# Mutating a nanobody against a Sphingomonas short chain dehydrogenase-like protein

The target was the short chain dehydrogenase-like proteobacteria domain-containing protein from Sphingomonas.

Target sequence: MRLTLEPGDDIAALVRAGAGESLVVVIPSMLDSLAMAQARASIGPLAIERSPATRVNAIVLVEGAASAHVDAAVNFLEQAQSTTGQVIEILPR

Starting nanobody, numbered sequentially like the target: QVQLQESGGGLVQAGGSLRLSCAVSGISISDFAMYWYRQAPGKQRELVAIISSDDLELYADSAKGRFTISRDNTKNTVYLQMDNLKPEDTAVYYCNAILEGVEYWGQGTQVTVSS

Computed backbone of the complex, before any changes:
Amino acid sequence: MRLTLEPGDDIAALVRAGAGESLVVVIPSMLDSLAMAQARASIGPLAIERSPATRVNAIVLVEGAASAHVDAAVNFLEQAQSTTGQVIEILPR
Amino acid sequence: QVQLQESGGGLVQAGGSLRLSCAVSGISISDFAMYWYRQAPGKQRELVAIISSDDLELYADSAKGRFTISRDNTKNTVYLQMDNLKPEDTAVYYCNAILEGVEYWGQGTQVTVSS
């Protein structure tokens, strides 16, 4: 399940409301530095909280990331059954 | 039968480099995403990098800027170039492929970074 974080969202509330075996939080590039640091740091603890029934991972968008690359990254994390609590970035090409 | 075999691990000083290889048989890596993971003693296994069938590269924060995933489809082999190694990178490194929800793992290769 893809969960898109909007500026000002409560990431814990977003993840706690998520359903299914795998949650992928998409973290936008437009967050200020404090909000970004808080969002990244929240993924590990939330993954522990939702374990073992639900995996929680995040993708940090870079400016100009193609939607197809974001879709592929979400799909990889949803398939990676041994992966939880990870924060990854998309590198172009 | 799908088989993955890692190699290239060893002992290296901090700041050094290693290149890991994952030789794959039973499938063509050109058709699938390939993954590198690592696991340090007493820690949870963590994702390091992913390379898609279209060569899109994804990296964990811990690997970004220091590690490079690549592949050679003619050798059916995936690589992890690790530069500027730190003691925190000490772990067993595994390659992985996922086919129709089934995970295939190699036996792992030990990387030890001395301070």

All structures and outcomes here were computed, and none was checked by experiment.

## Step 1: Glu57Trp/Tyr59Glu/Glu103Tyr

In the binder's CDR2, Glu57 grazed target Ile90 and Leu91, while Tyr59 paired its backbone with target Glu89 and rested on Leu91. In CDR3, Glu103 hydrogen-bonded to target Gln81 and Ser82. Mutating all three reduced predicted target engagement relative to the starting design, which remained the parent. The variant could not be placed confidently on the target, so no particular contact could be blamed.

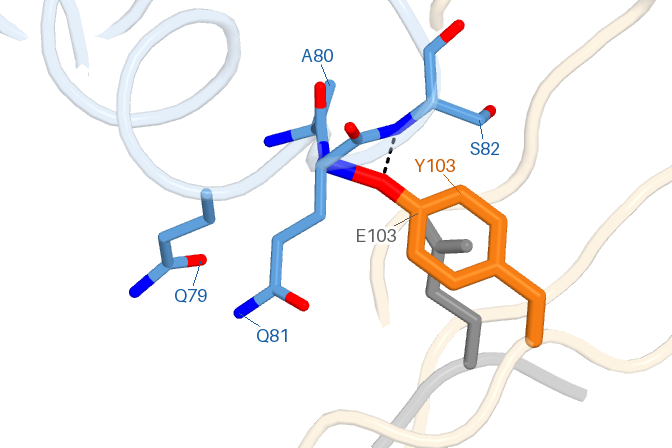
Glu103Tyr beside target Gln79, Ala80, Gln81 and Ser82, with the old side chain gray, the new one orange and the target's residues blue. Each close-up shows one of several predicted models, with close polar atoms joined by dashes; a bond that most other predictions lack is treated as absent in the text.

## Step 2: Tyr35Ala

Tyr35 in CDR1 only brushed target Phe76, Gln79 and Ala80. For the Tyr35Ala variant, predicted binding improved greatly, and it became the parent. Ala35 settled against target Phe76 and binder Leu47 gained a backbone hydrogen bond to target Gln86, although binder Ser52 and Leu58 left Phe76. Removing a bulky, poorly engaged ring probably let the surfaces fit more closely.

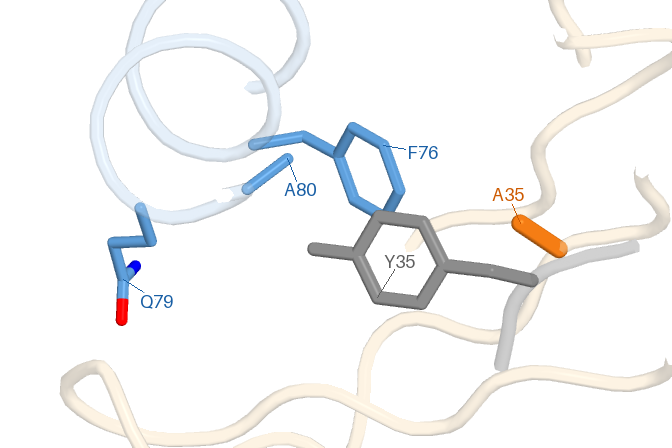
Tyr35Ala beside target Phe76, Gln79 and Ala80.

## Step 3: Ile50Met/Leu56Tyr/Gly101Asn

In CDR2, Ile50 lay against target Phe76 and Leu56 against target His69; Gly101 in CDR3 made a backbone hydrogen bond to target Gln79. No effect on affinity was predicted, and the parent stayed. Met50 kept Phe76 and Tyr56 added target Ala68 and Ala72, but Asn101 had no steady partner and binder Leu58 left target Ile90. Gains and losses may have cancelled.

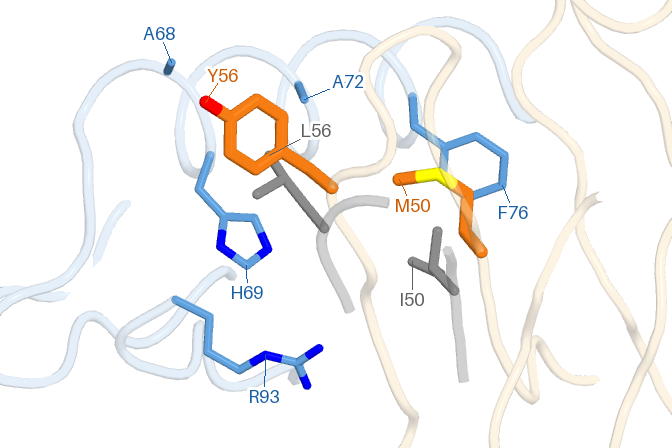
Leu56Tyr and Ile50Met with target Ala68, His69, Ala72, Phe76 and Arg93.

## Step 4: Leu56Tyr/Tyr59Ile/Leu99Ile

Binder Leu56 touched target His69, Tyr59 engaged target Glu89 and Leu91, and Leu99 in CDR3 skimmed target Gln79. The variant was a predicted improvement on the parent, and all three mutations were carried forward. Tyr56 spanned target Ala68, His69 and Arg93, Ile59 preserved its predecessor's contacts, and Ile99 made no lasting contact. The broader ring at 56 may have outweighed the loss of CDR3 backbone hydrogen bonds to Gln79, but no mutation was isolated.

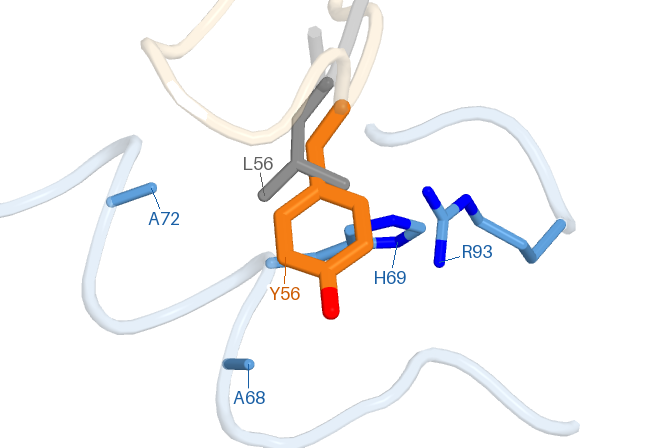
Leu56Tyr with target Ala68, His69, Ala72 and Arg93.

## Step 5: Asn96Ile

Asn96 in CDR3 lay just within reach of target Phe76. With isoleucine there, predicted affinity was diminished versus the parent. Ile96 found no stable partner, while binder Gly101 regained its bond to target Gln79. These contacts did not explain the decline.

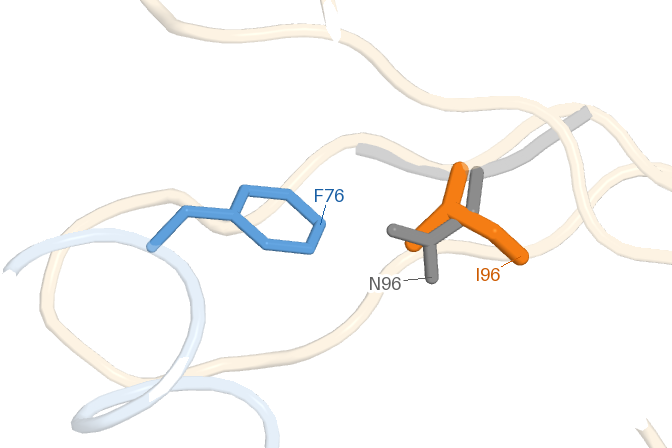
Asn96Ile near target Phe76.

## Step 6: Glu103Arg

Binder Glu103 rested on target Ala80 and hydrogen-bonded to the backbone and side chain of target Ser82. Arginine sharply reduced predicted engagement. Arg103 lay against target Gln79 instead, and the bonds to Ser82 disappeared. A carboxylate accepts hydrogen bonds whereas arginine donates them, so this target loop probably needed an acceptor.

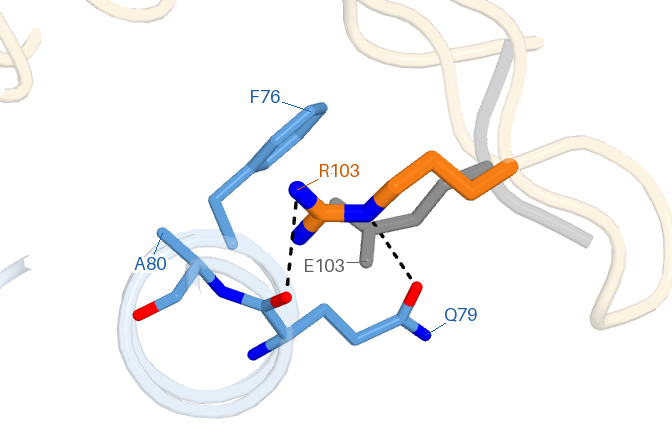
Glu103Arg with target Phe76, Gln79 and Ala80, the old binder laid onto the new pose.

## Step 7: Tyr56His

Binder Tyr56 covered target Ala68, His69 and Arg93. For the histidine variant, binding was predicted to persist essentially unchanged, and the parent was kept. His56 lost Arg93 but held Ala68 and His69, hydrogen-bonding to the latter. That bond may have compensated for the smaller ring.

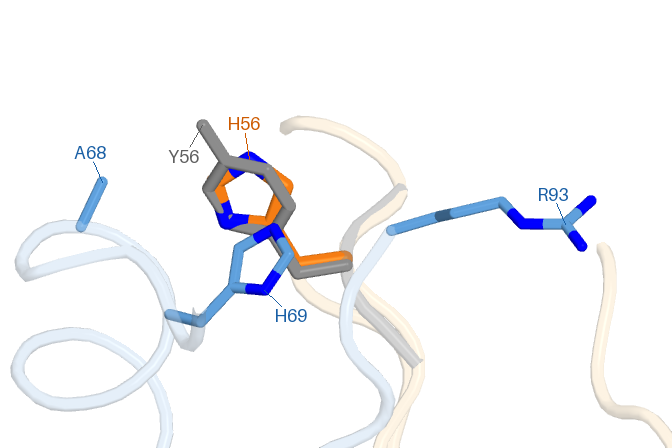
Tyr56His with target Ala68, His69 and Arg93.

## Step 8: Ile98Ala

Ile98 in CDR3 nestled against target Phe76, Gln79 and Ala80. The expected effect of alanine on affinity was detrimental. Ala98 reached only Gln79. Shortening the side chain probably sacrificed nonpolar burial at the end of this target helix, which added contacts from binder Gly101 and Glu103 did not repay.

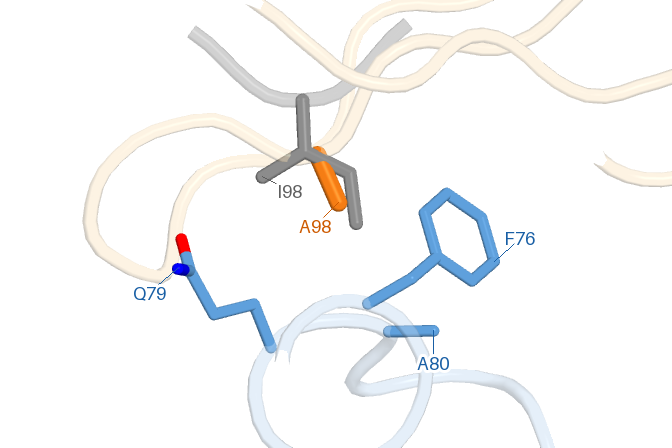
Ile98Ala with target Phe76, Gln79 and Ala80.

## Step 9: Glu103Thr

Glu103 tied the binder to target Ala80 and Ser82. The threonine variant was a predicted regression from the parent. Thr103 held no steady contact; although able to hydrogen-bond, it was probably too short to reach Ser82. Together with the arginine result, this suggested that both reach and acceptor chemistry mattered.

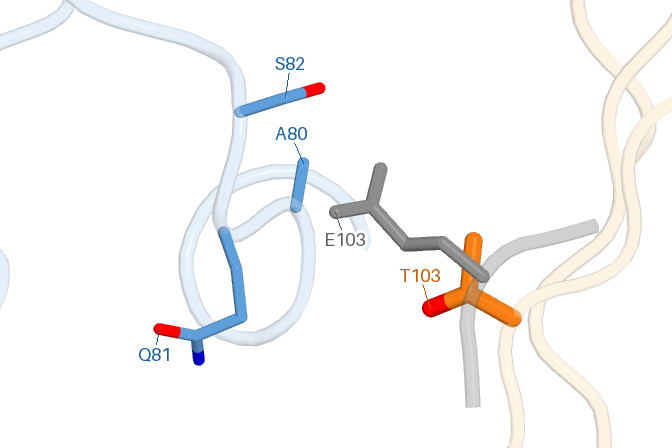
Glu103Thr with target Ala80, Gln81 and Ser82.

## Step 10: Tyr56Ser/Glu57Val/Ile98Phe

Binder Tyr56 met target Ala68, His69 and Arg93; Glu57 met target Leu91; and Ile98 met target Phe76, Gln79 and Ala80. Predicted affinity fell far below the parent's. Val57 gained backbone pairing with Leu91, but Ser56 kept only His69, Phe98 kept only Gln79, and binder Glu103 lost its bond to the backbone of target Ser82. Thinner contact in both CDRs probably contributed.

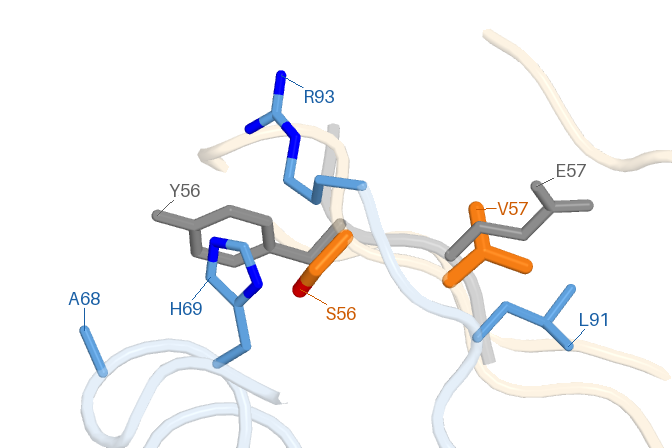
Tyr56Ser and Glu57Val with target Ala68, His69, Leu91 and Arg93.

## Step 11: Ala33Ile/Ile50Trp/Leu58Phe

Ala33 in CDR1 touched target Phe76. In CDR2, Ile50 touched target Phe76 and Ile88, and Leu58 sat among target Ala73, Ile88 and Ile90. Enlarging all three greatly reduced modelled engagement. Ile33 kept Phe76, Trp50 added target Ala73 and Leu77, and Phe58 added target His69, but binder Ile59 lost its backbone pairing with target Glu89. The combined bulk may have pried CDR2 from the target strand.

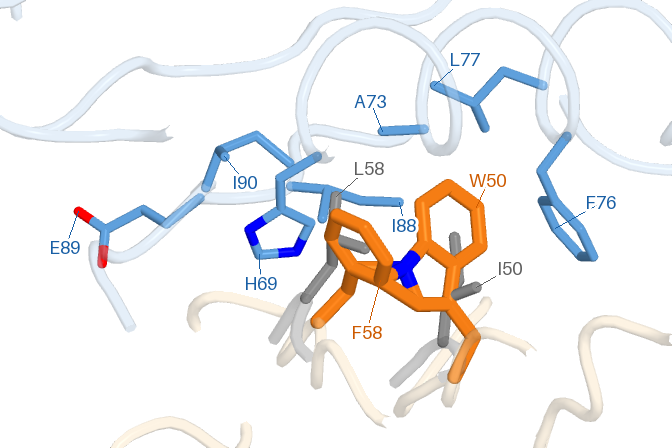
Leu58Phe and Ile50Trp with target His69, Ala73, Phe76, Leu77 and Ile88 to Ile90.

## Step 12: Leu58Lys

Binder Leu58 lay between the target's helical Ala73 and its strand residues Ile88 and Ile90. For the lysine variant, predicted binding deteriorated severely. Lys58 touched the same residues, so the likely cost was chemical: a charge was placed in a nonpolar patch without a compensating salt bridge.

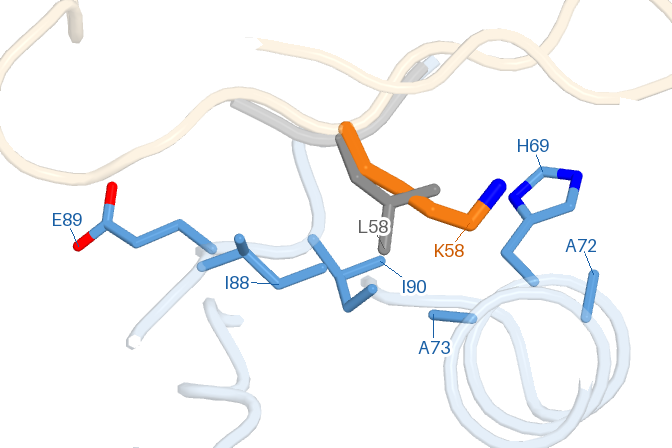
Leu58Lys with target His69, Ala72, Ala73 and Ile88 to Ile90.

## Step 13: Ser28Thr/Ala35Tyr/Tyr56Leu

Ser28 in CDR1 had no steady partner, binder Ala35 touched target Phe76, and binder Tyr56 covered target Ala68, His69 and Arg93. The computed effect on affinity was strongly detrimental. Thr28 stayed unengaged and Leu56 retained only His69. Tyr35 touched Phe76 and hydrogen-bonded to its backbone, but binder Ile98 lost Phe76 and binder Glu103 lost part of its hold on the target loop. This fitted the idea of crowding at 35, without isolating it.

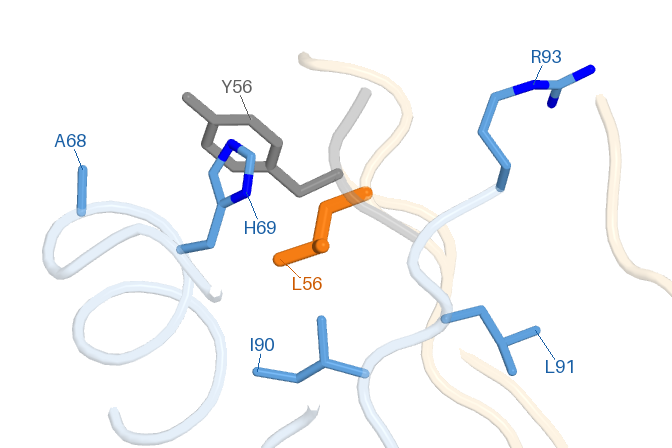
Tyr56Leu with target Ala68, His69, Ile90, Leu91 and Arg93.

## Step 14: Leu58Met

Binder Leu58 occupied the patch formed by target Ala73, Ile88 and Ile90. The methionine variant was a large predicted improvement and became the parent. Met58 kept those contacts and also reached target His69. Flexible like lysine but uncharged, and slimmer than phenylalanine, it probably filled the space without burying a charge or crowding its neighbors.

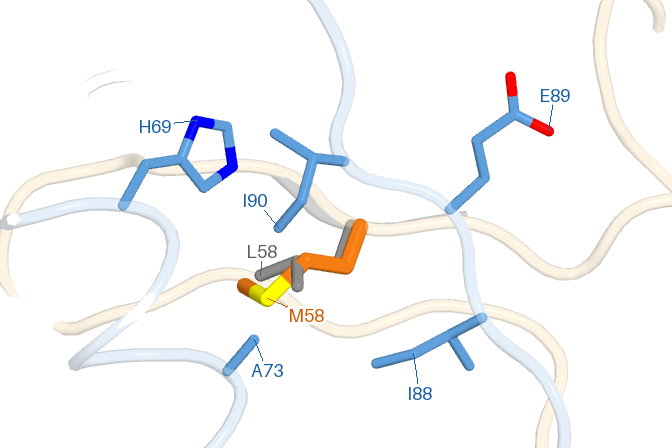
Leu58Met with target His69, Ala73 and Ile88 to Ile90.

## Step 15: Ile50Met/Ser52Pro/Tyr56Trp

In CDR2, Ile50 touched target Phe76, Ser52 grazed target Ala72, and Tyr56 covered target Ala68, His69 and Arg93, now hydrogen-bonding to the last. Predicted affinity was greatly diminished. Met50 added target Ala73, Pro52 pressed on Ala72, and Trp56 left Ala68 to spread along target Ile90 to Arg93. However, binder Glu57 lost its backbone hydrogen bonds to target His69 and Leu91, suggesting that the mutations had distorted CDR2.

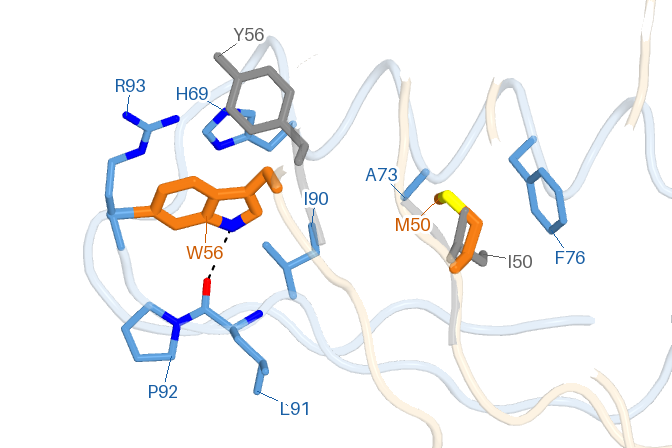
Tyr56Trp and Ile50Met with target His69, Ala73, Phe76 and Ile90 to Arg93.

## Step 16: Asn96Gly

Binder Asn96 made only glancing contact with target Phe76. Glycine reduced predicted engagement relative to the parent. Gly96 had no steady partner, and the otherwise unchanged contacts offered no explanation. Since isoleucine also fared worse, asparagine may have supported the shape of CDR3.

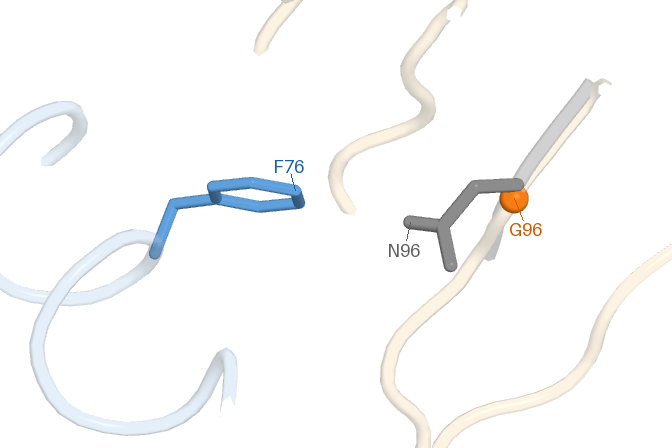
Asn96Gly near target Phe76.

## Step 17: Ile50Leu/Tyr56His/Ile98Met

Binder Ile50 and Ile98 shared target Phe76, the latter also touching target Gln79 and Ala80, while binder Tyr56 engaged target Ala68, His69 and Arg93. For this variant, predicted binding deteriorated greatly. Leu50 and Met98 kept the same partners, and His56 hydrogen-bonded to His69 and Arg93 but left Ala68. Binder Glu57 and Met58 both lost His69. Small changes of shape may have added up to a poorer fit.

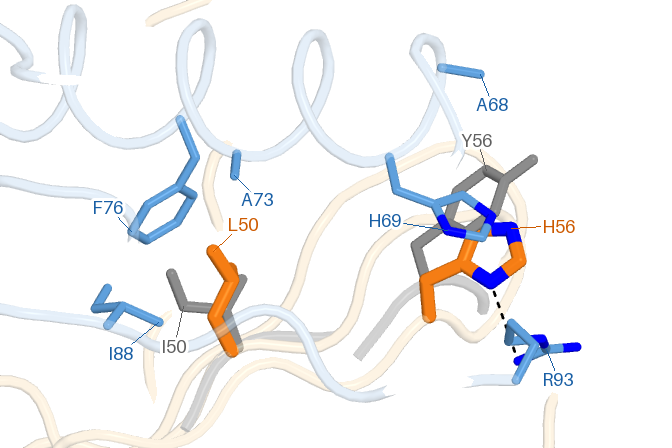
Tyr56His and Ile50Leu with target Ala68, His69, Ala73, Phe76, Ile88 and Arg93.

## Step 18: Gly101Ala

Gly101 in CDR3 lightly touched target Gln79. No effect on affinity was expected from alanine, and the parent was retained. Ala101 was equally peripheral, so its methyl group apparently neither filled a gap nor caused a clash.

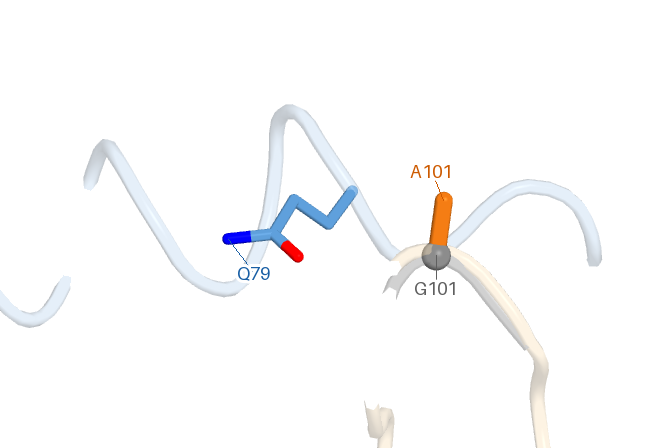
Gly101Ala near target Gln79.

## Step 19: Ile50Trp

Binder Ile50 leaned on target Phe76. The tryptophan variant was a predicted regression from the parent. Trp50 added target Ala72 and Ala73, and binder Tyr37 and Leu47 gained Phe76 but lost their packing against target Thr83 and Gln86, respectively. Binder Ala33 lost Phe76. The large ring probably disturbed an already snug arrangement.

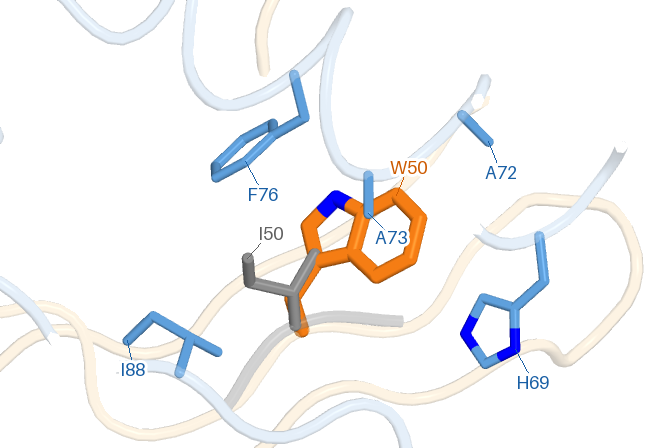
Ile50Trp with target His69, Ala72, Ala73, Phe76 and Ile88.

## The resulting design: Tyr35Ala/Leu56Tyr/Leu58Met/Tyr59Ile/Leu99Ile

The best design combined the mutations of steps 2, 4 and 14. It had a confidently modelled interface and was predicted to bind far better than the starting nanobody.

Final sequence: QVQLQESGGGLVQAGGSLRLSCAVSGISISDFAMAWYRQAPGKQRELVAIISSDDYEMIADSAKGRFTISRDNTKNTVYLQMDNLKPEDTAVYYCNAIIEGVEYWGQGTQVTVSS

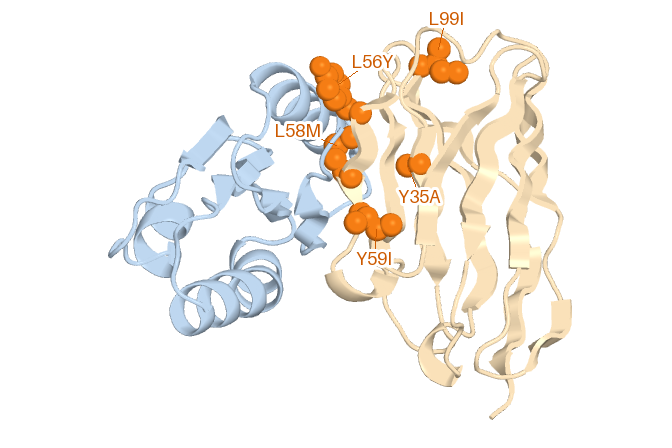
The final complex, with the target pale blue, the binder pale orange and side chains that differ from the start as orange spheres.

Around target Phe76, the predictions favored compact nonpolar binder residues: Ala33, Ala35, Ile50 and Ile98. They favored methionine at binder position 58, against target His69, Ala73, Ile88 and Ile90, and a polar ring at 56, where histidine alone matched tyrosine. Ala35 and Met58 gave the clearest individual gains.

The favored polar contacts joined binder Glu103 to target Ser82 and paired the backbones of binder residues 57 and 59 with target Leu91 and Glu89. Framework contacts, never tested by mutation, completed the interface: binder Tyr37 and Leu47 met target Thr83 and Gln86, and binder Asp61 and Lys64 formed salt bridges with target Arg40 and Glu89, respectively.

In the binder, the predictions disfavored tyrosine at 35, tryptophan at 50, lysine at 58, alanine at 98, and every tested replacement of Asn96 or Glu103. Overall, they favored side chains that fitted the available space and preserved the backbone pairing of CDR2 over larger ones that simply touched more of the target.